# Designing a nanobody against L-ectoine synthase

The target is L-ectoine synthase from Streptosporangiaceae.

Target sequence: MIFRDIADILHTERDVHHEYYRSTRLLLAEDGAGVGLTDTTLNPGTKAAYGYPDRTEIAYCLSGAATAVDLETGEEHAVGPGVLWVAPPGSRFTLAVTEPTRLICVFDPPIEGTGDRRTGPVRR

Starting nanobody, numbered sequentially along the chain: QVQLQESGGGLEQAGDSLRLSCAASGLTLSIYDIGWFRQAPGKEREFVAYIQGFDDSTYYTNSVKGRFTISRDNAKNTVYLQMNSLKPEDTAVYYCARAESWFPTDLASDYAYWGQGTQVTVSS

All structures and binding effects described here are predicted by computer, not measured in a laboratory.

## The CDR3 and CDR1 loops

Trial 1. What does Trp102→Tyr do in the binder's CDR3?

Prediction: It underperforms the parent sequence in silico. Trp102 lies against target Gly51, Pro53, Gly90 and Arg92, and forms a backbone hydrogen bond with Gly51. The tyrosine variant cannot be placed reliably on the target. Its smaller ring may cover this patch less well.

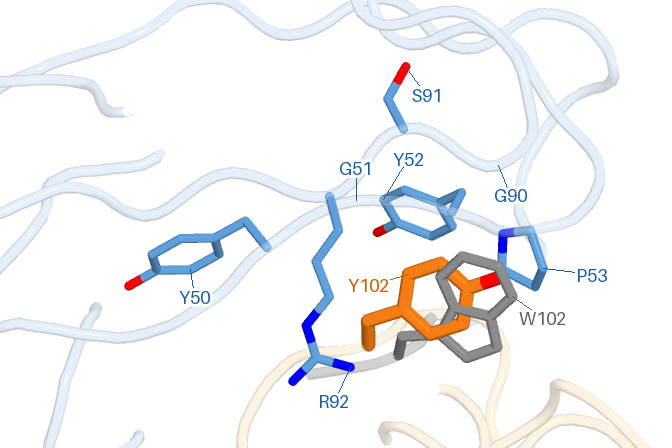
Trp102→Tyr near target Gly51, Pro53, Gly90 and Arg92, with the old side chain gray, the new one orange and target residues blue. Only one of the repeated predictions is pictured each time, with dashes for its possible hydrogen bonds; a bond that most other predictions lack is treated as absent in the text.

Trial 2. How does Tyr111→Leu fare in CDR3?

Prediction: This swap is expected to hurt badly. Binder Tyr111 only grazes target Gly113, Thr114 and Gly115, yet with leucine no dependable binding position emerges. Such light contacts do not explain the loss, though the ring might support the shape of CDR3.

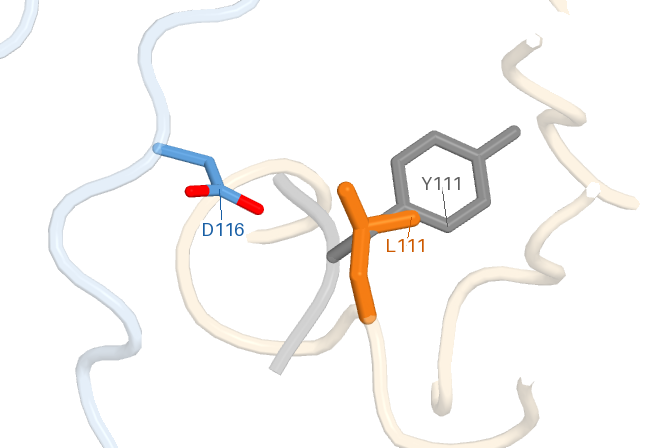
Tyr111→Leu, shown with target Asp116.

Trial 3. What follows from Asp106→Glu in CDR3?

Prediction: The variant underperforms in silico. Binder Asp106 has no persistent target contact here, and the glutamate variant's placement is uncertain. The swap keeps the charge and lengthens the side chain, but the contacts do not show why that matters.

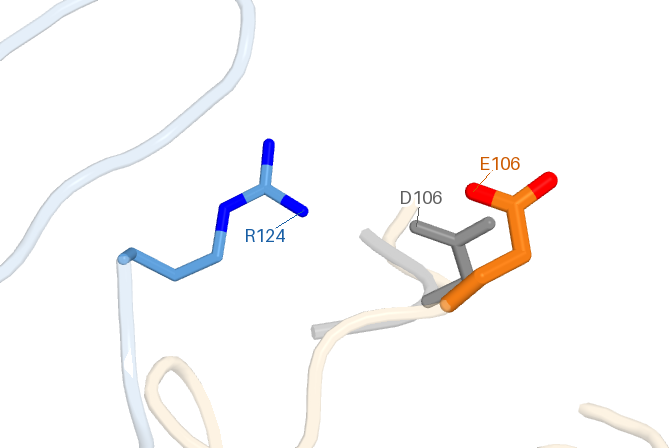
Asp106→Glu, shown with target Arg124.

Trial 4. What is the effect of Tyr32→Asn in CDR1?

Prediction: It underperforms by a wide margin in silico. Binder Tyr32 rests against target Pro53 and Asp54 and hydrogen-bonds to Asp54, whereas the variant has no well-defined complex. Asparagine can also form hydrogen bonds, but probably lacks the reach and flat surface this spot requires.

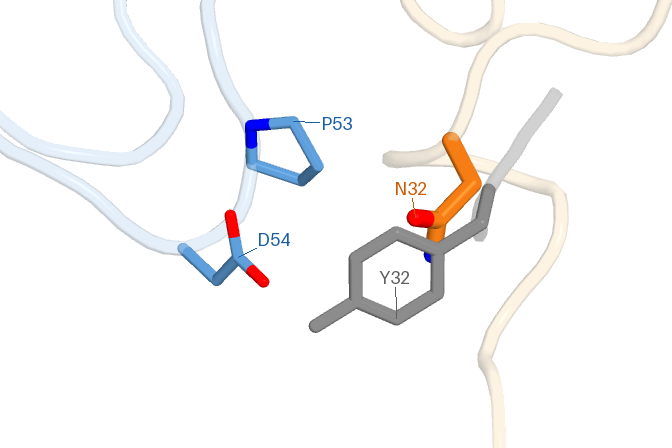
Tyr32→Asn beside target Pro53 and Asp54.

## The flanks of CDR3 and the neighboring loops

Trial 5. How does Tyr59→Leu in CDR2 fare with Asp106→Thr, Ser109→Glu and Ala112→Gly in CDR3?

Prediction: Together they are expected to hurt greatly. Binder Tyr59 and Asp106 have no lasting target contacts. Ser109 touches target Val16, and its backbone hydrogen-bonds to target Arg25. Ala112 meets target Glu112 and shares a backbone hydrogen bond with target Gly115.

The variant cannot be positioned with confidence. Glutamate may crowd Val16, or glycine may loosen the loop, but no single swap can be blamed.

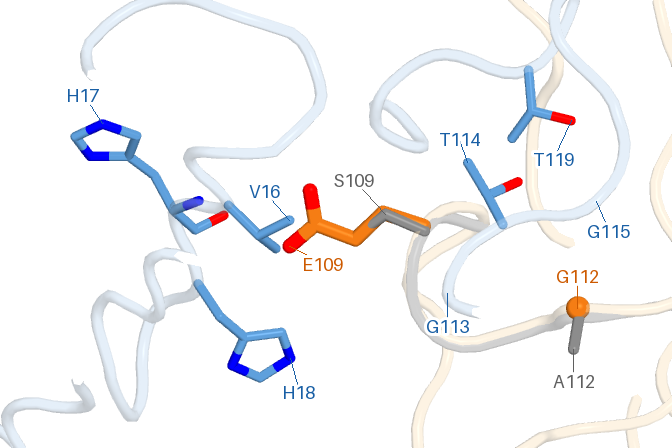
Ser109→Glu and Ala112→Gly, overlaid on the parent's pose, near target Val16, His18, Thr114 and Gly115.

Trial 6. What happens with Ile31→Val in CDR1?

Prediction: The swap is expected to hurt. Binder Ile31 just brushes target Pro53, and the valine variant lacks a reliable placement. Shortening the side chain could remove that touch, although so faint a contact is a weak explanation.

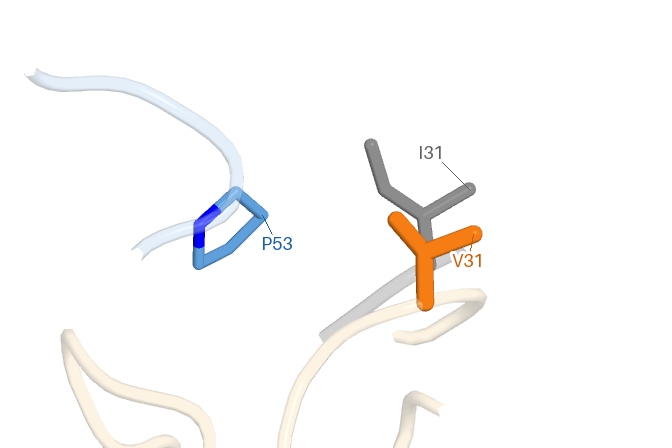
Ile31→Val beside target Pro53.

Trial 7. How does Ala112→Leu in CDR3 compare with the parent sequence?

Prediction: It underperforms severely in silico. Binder Ala112 sits against target Glu112, with its backbone bonded to target Gly115. Leucine leaves the complex unresolved. Where two backbones approach this closely, there is plausibly little room for a branched side chain.

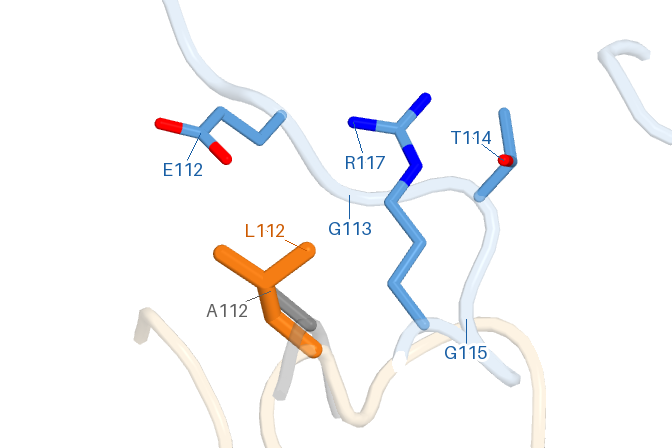
Ala112→Leu near target Glu112, Gly113, Thr114 and Gly115.

Trial 8. What comes of Ile31→Leu and Tyr32→Lys in CDR1, plus Asp110→Glu and Tyr111→Phe in CDR3?

Prediction: The set is expected to hurt substantially, and yields no trustworthy pose. Binder Ile31 and Tyr111 touch the target lightly, while Tyr32 engages target Pro53 and Asp54. Binder Asp110 hydrogen-bonds to target Tyr21 and forms a salt bridge with target Arg25.

Lysine could in principle pair with Asp54, but gives up the ring, and glutamate moves the charge at 110 outward. Either might contribute to the loss.

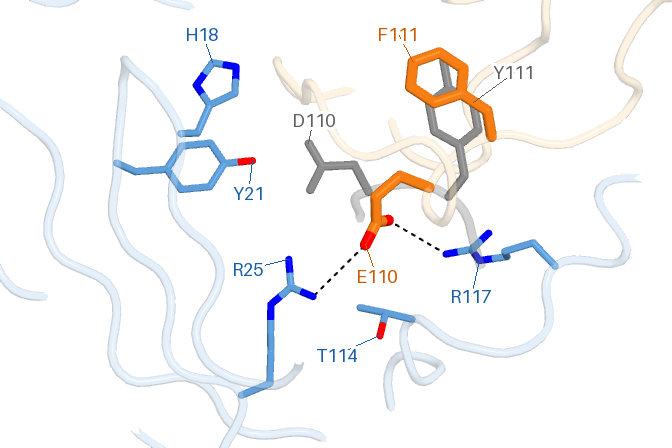
Asp110→Glu and Tyr111→Phe near target Tyr21, Arg25 and Thr114.

Trial 9. What does Ser101→Asp do in CDR3?

Prediction: A large loss is expected from this swap. Binder Ser101 nestles against target Tyr52, while the aspartate variant finds no dependable position. A larger, charged group may be costly to bury against this aromatic residue.

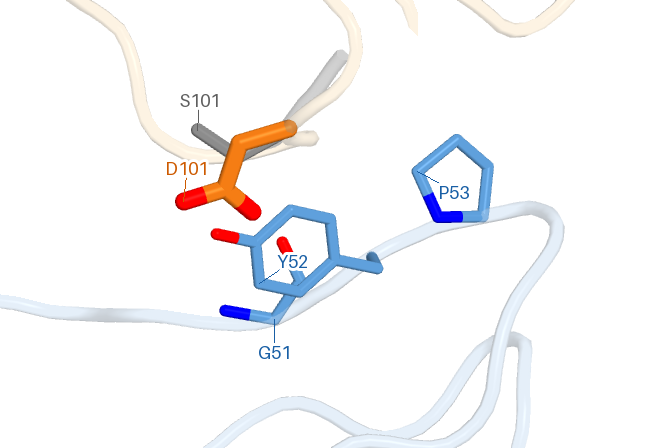
Ser101→Asp, overlaid on the parent's pose, beside target Gly51, Tyr52 and Pro53.

Trial 10. What does Ser109→Ala do in CDR3?

Prediction: It outperforms the parent sequence in silico. Like serine, binder Ala109 touches target Val16 and hydrogen-bonds to target Arg25 through its backbone, so neither contact needs the hydroxyl. A plain methyl group probably suits the nonpolar valine better. Ala109 joins the parent sequence.

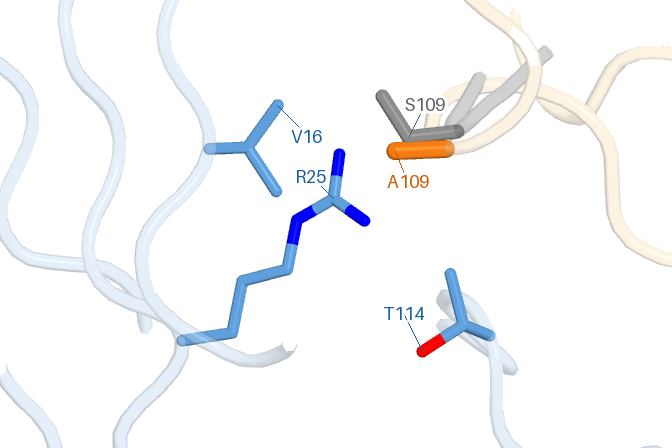
Ser109→Ala near target Val16, Arg25 and Thr114.

Trial 11. How does Phe54→Trp in CDR2 fare with Arg98→His, Pro104→Arg and Thr105→Asp in CDR3?

Prediction: The combination underperforms in silico. Binder Trp54 keeps phenylalanine's contact with target Arg92, and Asp105 turns a light touch on target His18 into a hydrogen bond. However, His98 loses arginine's salt bridge to target Asp54, and Arg104 loses proline's faint contact with target Ala49.

Framework Arg45 of the binder also comes near target Arg118, a like charge. These costs may outweigh the new bond, though their shares cannot be separated.

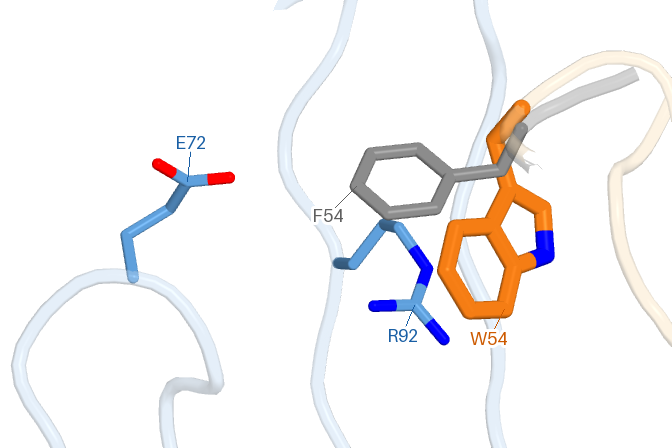
Phe54→Trp near target Glu72 and Arg92.

## The aromatic residues of CDR3 and their surroundings

Trial 12. What does Trp102→Tyr do now that the parent sequence carries Ala109?

Prediction: Again it is expected to hurt. This time the complex is defined: binder Tyr102 keeps tryptophan's contacts, including the backbone bond to target Gly51, and adds target Tyr52.

The binder shifts, however. Its Asp106 gains a hydrogen bond to target His18, but its Ile31 loses target Pro53 and its Phe103 loses target His18 and Tyr20. Tryptophan may seat the whole loop better.

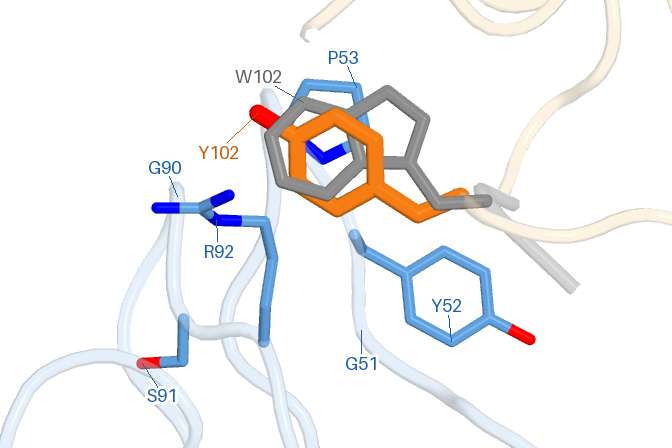
Trp102→Tyr near target Gly51, Tyr52, Pro53, Gly90 and Arg92.

Trial 13. What is the effect of Phe103→Leu in CDR3?

Prediction: The variant performs about level with the parent sequence in silico. Binder Phe103 contacts target His18, Tyr20, Tyr21, Ala48 and Tyr50, and leucine keeps all but Ala48. This largely aromatic patch apparently does not require a ring opposite it. The parent sequence retains Phe103.

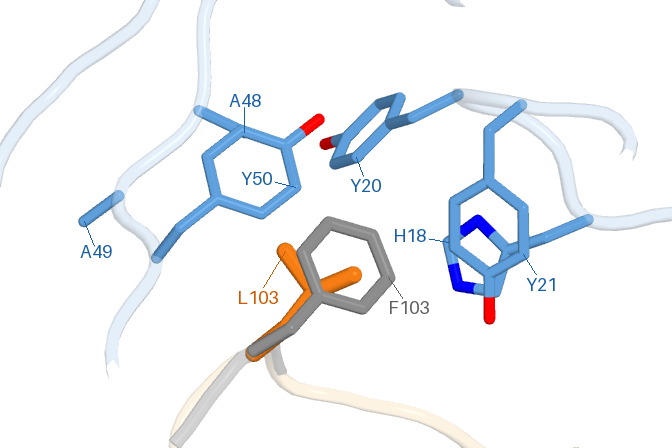
Phe103→Leu among target His18, Tyr20, Tyr21, Ala48 and Tyr50.

Trial 14. What follows from Glu100→Met, Phe103→Tyr, Ala109→Gln and Ala112→Asn, all in CDR3?

Prediction: These swaps are expected to hurt heavily. Binder Glu100 forms a salt bridge with target Arg55, lies along target Ile111 and Glu112, and hydrogen-bonds to the backbone of target Glu112 and Gly113. Methionine cannot reproduce those polar interactions well.

The other swaps add a hydroxyl at the aromatic patch and enlarge the alanines facing target Val16 and Glu112. With no credible pose for the variant, any of these could be responsible.

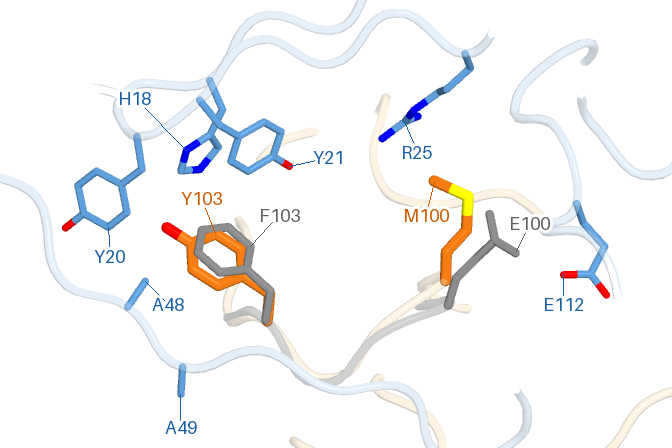
Phe103→Tyr and Glu100→Met, shown with target His18, Tyr20, Tyr21 and Glu112.

Trial 15. How do Ala109→Asp, Asp110→Trp, Tyr111→Thr and Tyr113→His fare in CDR3?

Prediction: The variant falls far short of the parent sequence in silico, and its placement is uncertain. The swaps put a charge where binder Ala109 meets target Val16, and remove the carboxylate that engages target Tyr21 and Arg25. They also replace binder tyrosines that skim target Gly113 and Glu112. Altered chemistry or loop shape could explain the loss, but no swap is isolated.

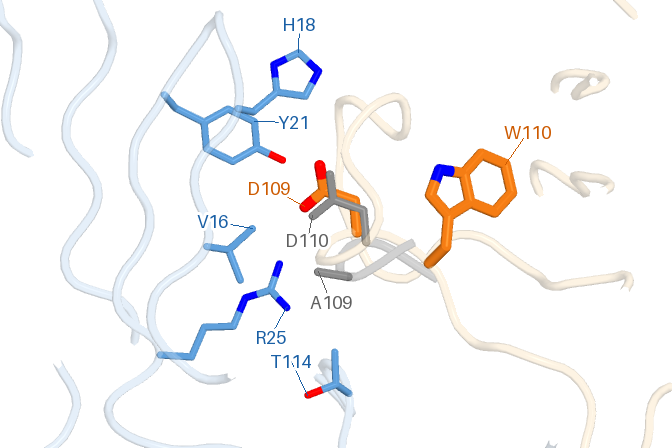
Ala109→Asp and Asp110→Trp, overlaid on the parent's pose, near target Val16, Tyr21 and Arg25.

Trial 16. How do Glu100→Gln, Ser101→Gly, Phe103→Gly and Leu107→Val fare in CDR3?

Prediction: Together they outperform the parent sequence in silico. Binder Gln100 keeps its contacts with target Ile111 and Glu112, including the bond to the Glu112 backbone, but loses the links to target Arg55 and Gly113. Gly101 only skims target Gly51, Tyr52 and Pro53, and Gly103 just reaches target Ala49. Val107, like leucine, touches target His18.

The pose shifts, and binder Pro104 settles against target His18, Tyr20 and Ala48, taking over part of the patch Phe103 occupied. The glycines may supply the necessary room and flexibility, though credit belongs only to the set. All four swaps are carried forward.

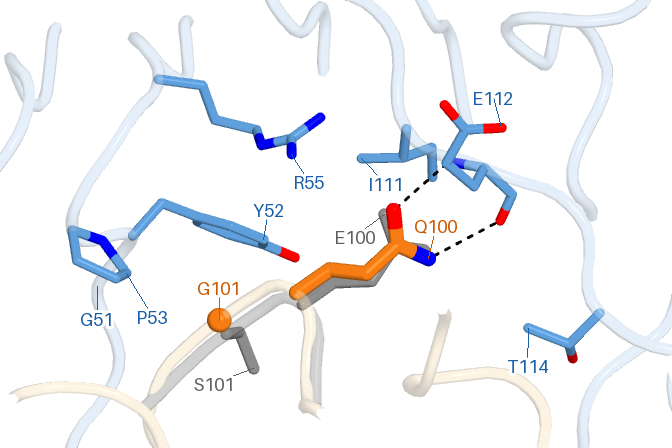
Glu100→Gln and Ser101→Gly near target Tyr52, Arg55, Ile111 and Glu112.

## The middle of CDR3

Trial 17. What happens with Asp106→Ser?

Prediction: The swap is expected to help. In the current parent sequence, binder Asp106 hydrogen-bonds to target His18, and serine preserves that bond. The pose shifts again: the backbone of binder Pro104 gains a hydrogen bond to His18, while binder Asp110 loses its salt bridge to target Arg25.

A smaller side chain may let the loop fit better around the histidine, consistent with the longer glutamate faring worse earlier. Ser106 is carried forward.

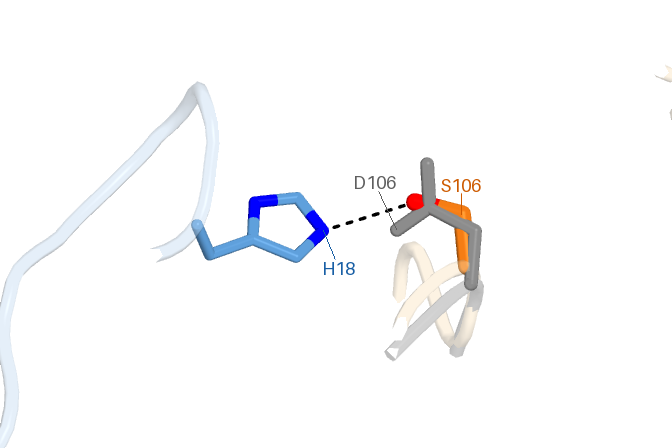
Asp106→Ser beside target His18.

Trial 18. What happens with Pro104→Ala?

Prediction: It underperforms sharply in silico. Binder Pro104 fits against target His18, Tyr20, Ala48 and Tyr50, with its backbone bonded to His18. Alanine holds none of these contacts, and binder Ser106 loses its bond to His18 too. Proline's ring probably both fills the patch and stiffens the loop next to Gly103.

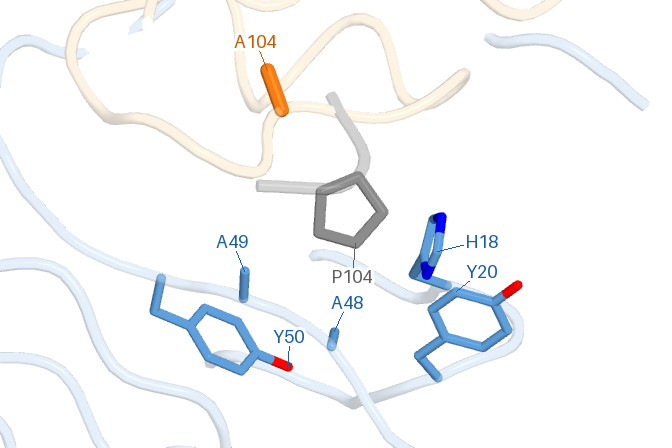
Pro104→Ala among target His18, Tyr20, Ala48 and Tyr50.

## What this target wants from a binder

The best design overall comes from trial 17 and carries Glu100→Gln, Ser101→Gly, Phe103→Gly, Asp106→Ser, Leu107→Val and Ser109→Ala. It far outperforms the starting nanobody in silico, although its predicted interface is only moderately certain.

Final sequence: QVQLQESGGGLEQAGDSLRLSCAASGLTLSIYDIGWFRQAPGKEREFVAYIQGFDDSTYYTNSVKGRFTISRDNAKNTVYLQMNSLKPEDTAVYYCARAQGWGPTSVAADYAYWGQGTQVTVSS

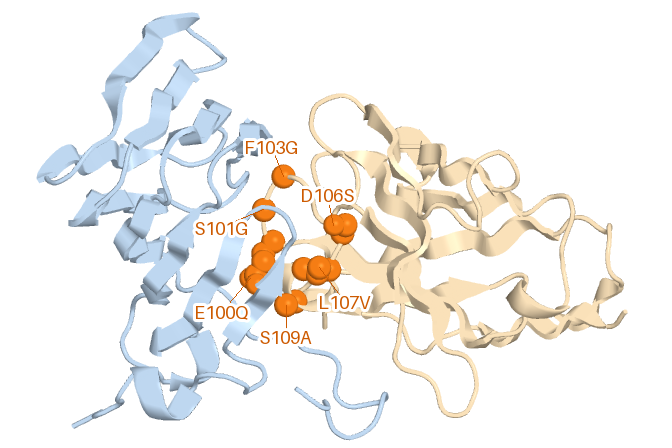
The whole final complex, with the target pale blue, the binder pale orange and side chains that differ from the start as orange spheres.

The predictions favor an interface carried mainly by CDR3, with rings at key positions. Binder Trp102 covers target Gly51, Pro53, Gly90 and Arg92, while binder Tyr32 meets target Pro53 and hydrogen-bonds to Asp54. With glycine at binder position 103, Pro104 fills the patch around target His18, Tyr20 and Tyr50.

Small side chains are favored nearby: binder Ser106 to bond with target His18, Ala109 against target Val16, and Ala112 against target Glu112. Binder Gln100, Gly101, Gly103 and Val107 are supported only as a group. Binder Asp110 bonds to target Tyr21 and binder Phe54 touches target Arg92, but neither is tested alone. The salt bridges from binder positions 100 and 110 disappear as the design improves, so they appear dispensable.

In the binder, the predictions argue against shrinking the rings at 32, 102 or 104, placing aspartate at 101, lengthening the acid at 106, or adding bulk at 112. They also favor keeping Ile31 and Tyr111, whose light contacts understate the computed cost of replacing them.